# Designing a nanobody against an HD domain-containing protein

The target is an HD domain-containing protein from Xylariales, and the sequence shown may be a single domain of it. Its binding site spans helices and loops.

Target sequence: MKAATILSLVAAAAAVPCSGSGSPKYPTTTIAGIEVVDTQLVRDALSLIKNSGLNDYVVKHQIRSWLFGAQQLNNNATLKSIVDPEAQAVTILLHDLGWDMSSDSPFTTKEYRFEVDSANAARKFVQEHPDGKKWSTAKVQQMWDAIALQGAYSIAASKEPLVWGSINGIANDYRGPGVFGINETIYNQIIAEFPNDDLLYGTNETFKWFCEYKPETTYDTWVEGWGTYFVEGYDATGHRQVDQFRTVF

Starting nanobody: QVQLQESGGGLVQAGDSLRLSCTTSGSTSRIFTMGWFRQAPGEEREFGASISRGGGTNYADSVKGRFTISRDNAKNTVYLQMNSLKAEDTAVYYCAAARFPGSSKAEYYSYWGQGTQVTVSS

Predicted complex (target, then binder):
């Protein structure tokens, strides 16, 4: 091929959407004044949580957390360039599926802690979805990690941008305005559409319920404190890793 | 044990108002949410309204603006004020109580009353 043919290939490559244009990857929509990704995968994740056995306050928590995470990307082009907004959306929307207390829940088990139940359910959703099957193995694993590590910020903060970028959206719902670049005006827009006045009470009751329902999954976890302080009959004595390492004379 | 007792049902005309009451008794310290559900003949039980201990309320879209839930803590009583009643509001109305925040999903409510009939003629 002559030099003119090489220039034609370069021109064709320049005409193809590439890094130099900064072209949008996904269609978008607006929820509570926040620009968010609007793919079929994300719409189906929303449908999954809305049709689940999750308490309404949990569904709202997951939606608010997503809006916070999305706005954190909107406010920071560098962050947006390293966090896939579709993967962040699905990760955040599905992060508490293991809080489904319904008797026929397809998500909640007695065998696993709630973070693992949620992560396993989210992985199943993505792997069974036609558009989710297009995700790389690494992206699926990073979603699983973000959900499984949601209560272990000291570990998650050292993980991939998708991991800590998803958790920052989740944490924003508990931390309120003035953090993660989310000002009070934007925070109040989200709260007006998706009220959060039951979030702290509901979270505390749900964590007590994990200690009642599947106490073996709570020992040596951040949830153990709810059992120890608030749940009658709960006793982690002898069930911790430290107990396996002690020598009794 | 928590006991719930509804009262105030009856036969009314379309456009009328009616106030339902639900009195709680027994071990009520763990109740955070009181709610009203309704069930028309041949239909699934449907969420109407809920009120939390802190006074926060939720309403189904079908009743929003017409129904008001309120509580009187001194009397352990929750009220459902139903205005501008329609034939579609005809149902058995159930009071329910939960330890969790109010939900449109009936499975979060651990305690239920026996129900009170509301019939709206057109």

On the target, the helices contribute Asp56, Tyr57, Lys60 and a surface running from Asp198 to Glu212. The loops contribute Ser52 to Asn55, Met101, Ser102 and Asp197. The 122-residue nanobody, numbered sequentially along its chain, meets this site mainly through its third binding loop, CDR3.

All structures and binding effects here come from computation rather than experiment. Each trial makes substitutions in the current lead, the best nanobody so far, and is compared with it.

## Trial 1

Problem: What follows from changing proline 101 to tyrosine and tyrosine 108 to glutamate, both in CDR3?

Solution: Predicted affinity is far lower, and the variant cannot be placed reliably. In the current lead, Pro101 nestles against target Tyr57, Asp198, Tyr201 and Gly202, while binder Tyr108 hydrogen-bonds to the target backbone at Gly53 and Asn55. Disturbing either could explain the loss.

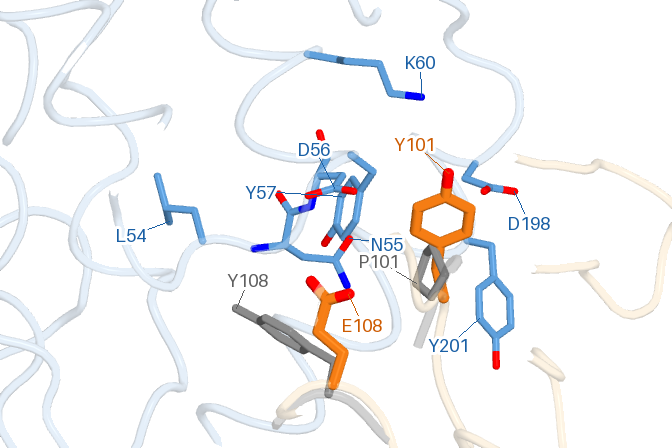
Proline 101 to tyrosine and tyrosine 108 to glutamate, overlaid on the earlier pose, with old side chains gray, new ones orange and target residues, including Asn55, Tyr57 and Tyr201, blue. Only one of the repeated predictions is pictured each time, with dashes for its possible hydrogen bonds; the description keeps to bonds found in a majority of the models.

## Trial 2

Problem: How does tyrosine 108 to histidine fare?

Solution: The predicted effect is strongly negative, with no dependable binding arrangement. Besides its hydrogen bonds, the binder's tyrosine rests against target Leu54 and Met101. The smaller, more polar histidine probably cannot fill both roles.

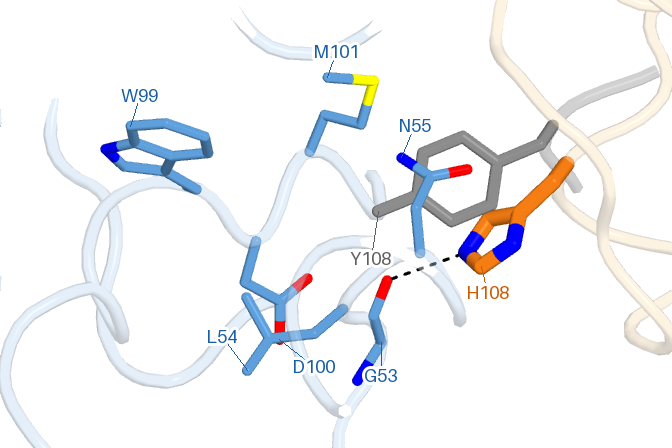
Tyrosine 108 to histidine, beside target Gly53, Leu54, Asn55 and Met101.

## Trial 3

Problem: What does serine 103 to asparagine do in CDR3?

Solution: Predicted affinity is lower. The serine only grazes target Asn55 and Asp56, whereas asparagine lies against Asn55 and hydrogen-bonds to it. These added contacts do not explain the decline.

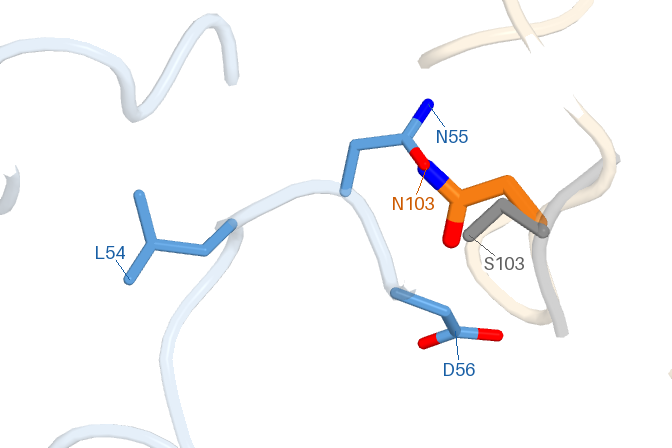
Serine 103 to asparagine, near target Leu54, Asn55 and Asp56.

## Trial 4

Problem: What comes of phenylalanine 32 to tyrosine in CDR1, together with glutamate 107 to methionine in CDR3?

Solution: The predicted effect is positive, and this variant becomes the current lead. Binder Tyr32 keeps its ring against target Tyr201 and adds a hydrogen bond to Asp198. Binder Met107 still touches target Ser102 but removes a negative charge near target Asp104. Binder Ser103 also gains a hydrogen bond to target Asp56. Either substitution, or both, may be responsible.

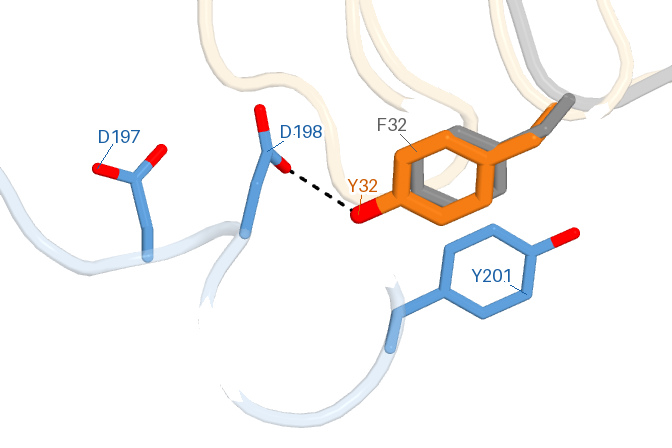
Phenylalanine 32 to tyrosine, with target Asp197, Asp198 and Tyr201.

## Trial 5

Problem: With binder Tyr32 and Met107 in place, what does tyrosine 108 to histidine do?

Solution: Predicted affinity is lower. Histidine keeps the hydrogen bond to target Gly53 but loses the one to Asn55, along with the packing against Leu54 and Met101, plausibly because it is shorter. Binder Arg99 and Lys105 gain bonds to the target backbone, while binder Ser103 and Lys105 lose their links to target Asp56.

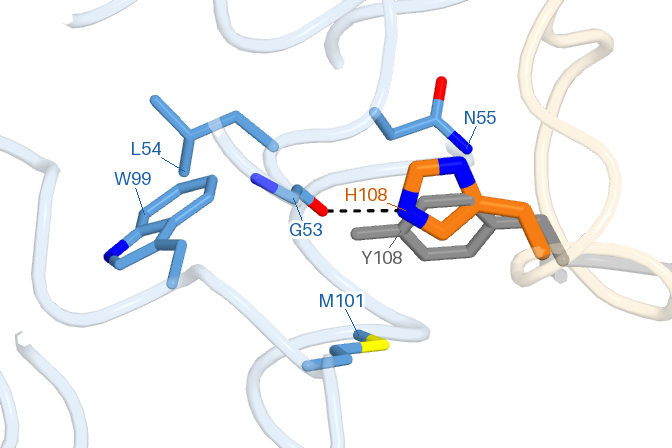
Tyrosine 108 to histidine, among target Gly53, Leu54, Asn55 and Met101.

## Trial 6

Problem: How does the design respond to serine 103 to aspartate?

Solution: Predicted affinity is essentially unchanged, so the current lead stays. Aspartate hydrogen-bonds to the backbone of target Asp56 but brings like charges together, and binder Ser104 loses a hydrogen bond to that residue. Binder Arg30 gains a salt bridge to target Glu212. The gains and losses may cancel.

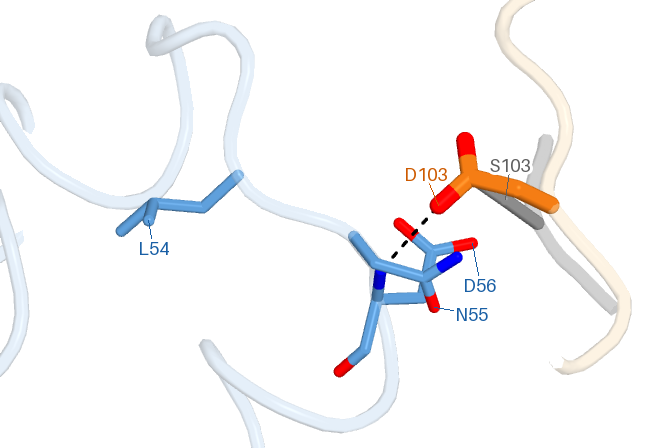
Serine 103 to aspartate, next to target Leu54, Asn55 and Asp56.

## Trial 7

Problem: What happens when tyrosine 32 to phenylalanine accompanies the CDR3 substitution phenylalanine 100 to lysine?

Solution: The pair has a large negative predicted effect, and no credible complex emerges. Binder Phe100 normally lies against target Met101, Glu205 and Trp209, a partly hydrophobic surface that probably suits a ring better than lysine. The hydroxyl of binder Tyr32 disappears too, so the causes cannot be separated.

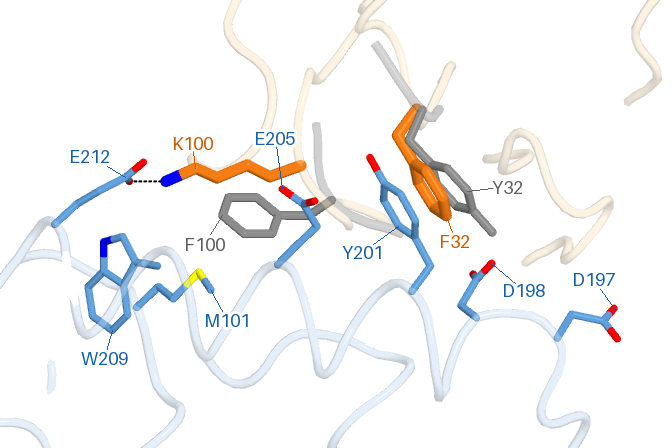
Phenylalanine 100 to lysine and tyrosine 32 to phenylalanine, with target Met101, Asp198, Tyr201 and Trp209.

## Trial 8

Problem: What is the effect of lysine 105 to tyrosine in CDR3?

Solution: Predicted affinity is much lower, and the nanobody's position becomes uncertain. The lysine runs along target Gly53 and Leu54, hydrogen-bonds to the Leu54 backbone and forms a salt bridge with Asp56. A rigid, neutral ring is probably a poor substitute for that flexible, charged chain.

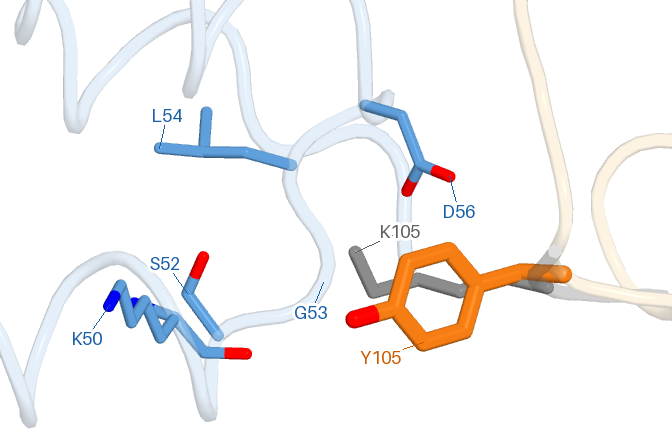
Lysine 105 to tyrosine, overlaid on the earlier pose near target Gly53, Leu54 and Asp56.

## Trial 9

Problem: How do arginine 30 to asparagine, in CDR1, and tyrosine 108 to tryptophan fare together?

Solution: Their predicted effect is negative. Binder Asn30 gives up a salt bridge to target Glu205 and merely brushes Tyr201. Tryptophan preserves the tyrosine's packing but not its hydrogen bond to target Asn55, and binder Lys105 loses its salt bridge to target Asp56. Any of these losses could contribute.

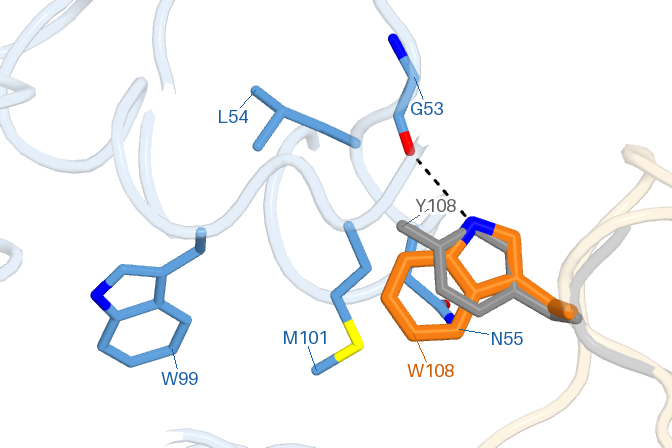
Tyrosine 108 to tryptophan, beside target Gly53, Leu54, Asn55 and Met101.

## Trial 10

Problem: What results from combining proline 101 to tyrosine with serine 103 to asparagine?

Solution: Predicted affinity is far lower, with no trustworthy placement. Tyrosine may crowd the proline's niche between target Tyr57 and Tyr201. Asparagine, already unfavorable alone, also replaces a serine that now bonds to target Asp56, so both may contribute.

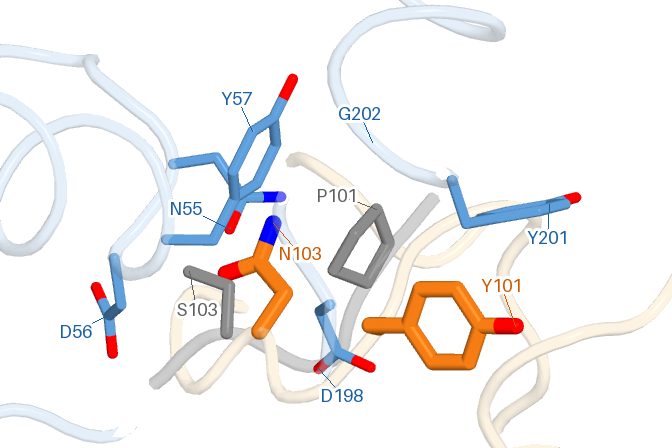
Proline 101 to tyrosine and serine 103 to asparagine, overlaid on the earlier pose by target Asp56, Tyr57 and Tyr201.

## Trial 11

Problem: What does glycine 102 to lysine do in CDR3?

Solution: Predicted affinity is higher, making this variant the current lead. Glycine hardly reaches the target, whereas lysine forms salt bridges with target Asp197 and Asp198. Pairing with this acidic patch appears to outweigh both the nearby positive charge of target Lys60 and the loss of packing between binder Tyr32 and target Asp198.

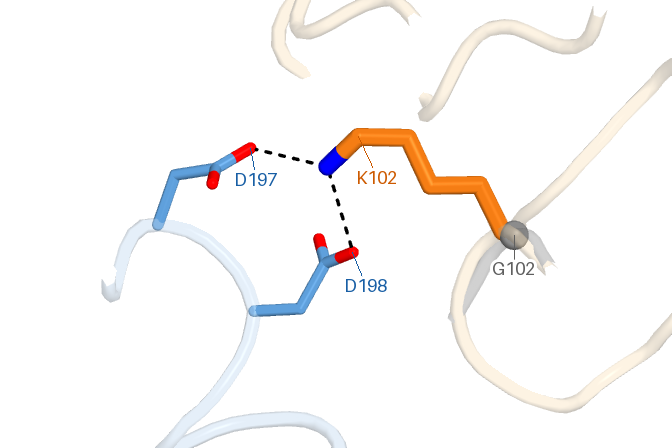
Glycine 102 to lysine, with target Asp197 and Asp198.

## Trial 12

Problem: What follows from arginine 99 to glycine and tyrosine 108 to leucine, both in CDR3?

Solution: The predicted effect is strongly negative, leaving the binding mode unresolved. Glycine cannot reproduce the arginine's salt bridges to target Glu205 and Glu212, and leucine has no hydroxyl to offer the target backbone. Their separate costs are unknown.

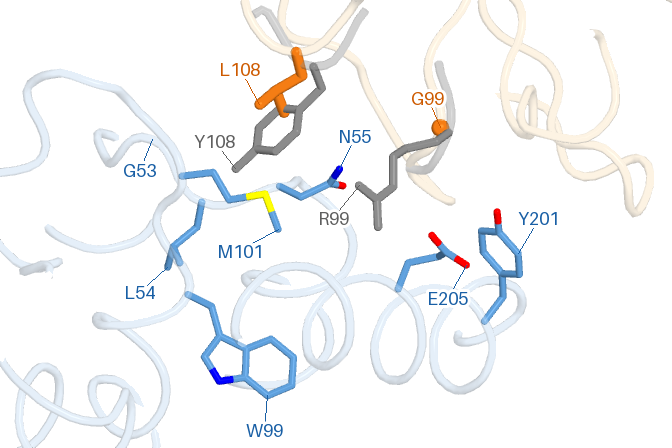
Arginine 99 to glycine and tyrosine 108 to leucine, overlaid on the earlier pose with target Gly53, Asn55, Tyr201 and Glu205.

## Trial 13

Problem: How does proline 101 to glycine fare?

Solution: Predicted affinity is much lower, and no reliable complex is found. Glycine removes the ring that sits against target Tyr57 and Tyr201 and probably loosens the loop. Together with the tyrosine variants, this suggests that proline's particular shape and stiffness matter.

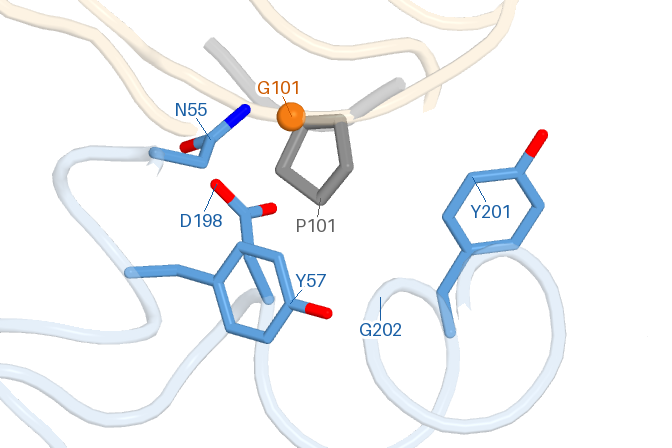
Proline 101 to glycine, overlaid on the earlier pose among target Tyr57, Asp198, Tyr201 and Gly202.

## Trial 14

Problem: What comes of serine 103 to histidine with serine 104 to aspartate in CDR3?

Solution: A large negative effect is predicted, without a convincing bound arrangement. Binder Ser104 hydrogen-bonds to target Asp56 through both backbone and side chain, so aspartate there may be repelled. Histidine's bulk at the lightly engaged neighboring position could also contribute.

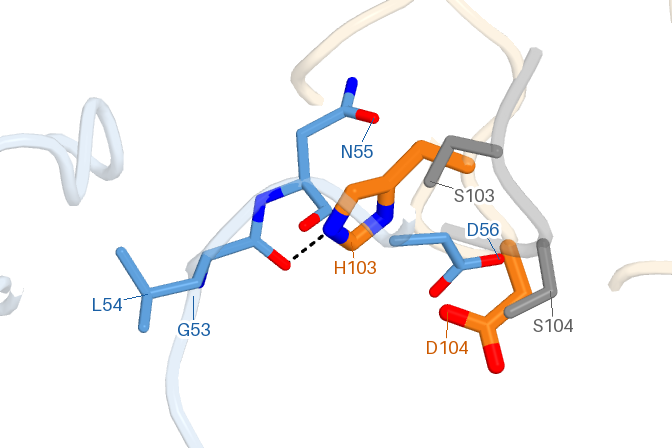
Serine 103 to histidine and serine 104 to aspartate, near target Gly53, Leu54, Asn55 and Asp56.

## The resulting design

The best design overall carries phenylalanine 32 to tyrosine, glycine 102 to lysine and glutamate 107 to methionine. Its predicted affinity is higher than the starting nanobody's, and its interface is modelled with confidence.

Final sequence: QVQLQESGGGLVQAGDSLRLSCTTSGSTSRIYTMGWFRQAPGEEREFGASISRGGGTNYADSVKGRFTISRDNAKNTVYLQMNSLKAEDTAVYYCAAARFPKSSKAMYYSYWGQGTQVTVSS

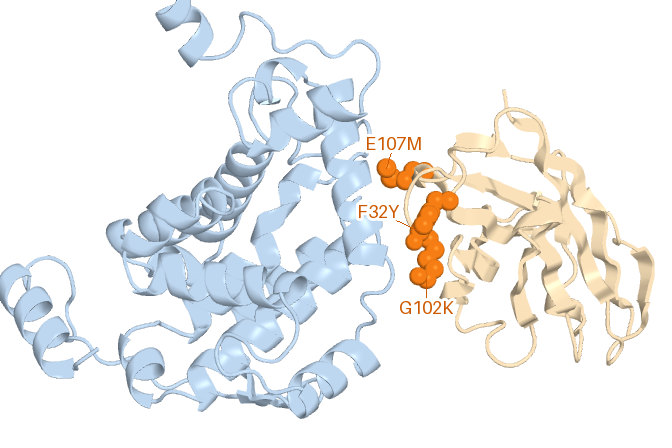
The whole final complex, with the target pale blue, the binder pale orange and side chains that differ from the start as orange spheres.

## What this target wants from a binder

The predictions favor an interface carried by CDR3. Compact, rigid Pro101 fits against target Tyr57 and Tyr201, while binder Tyr108 combines aromatic packing with hydrogen bonds to the target backbone. Binder position 105 prefers lysine to tyrosine, although the final model retains only its bond to target Leu54. Paired substitutions suggest, less directly, keeping the binder's positive Arg99, aromatic Phe100 and small, polar Ser104.

Around the target's acidic residues, the predictions favor lysine at binder position 102 and the combination of hydrogen-bonding Tyr32 with neutral Met107. No tested replacement improves on binder Ser103. The predictions argue against reshaping binder Pro101, replacing Tyr108 even with another aromatic residue and, more tentatively, placing an acid at binder position 104 beside target Asp56.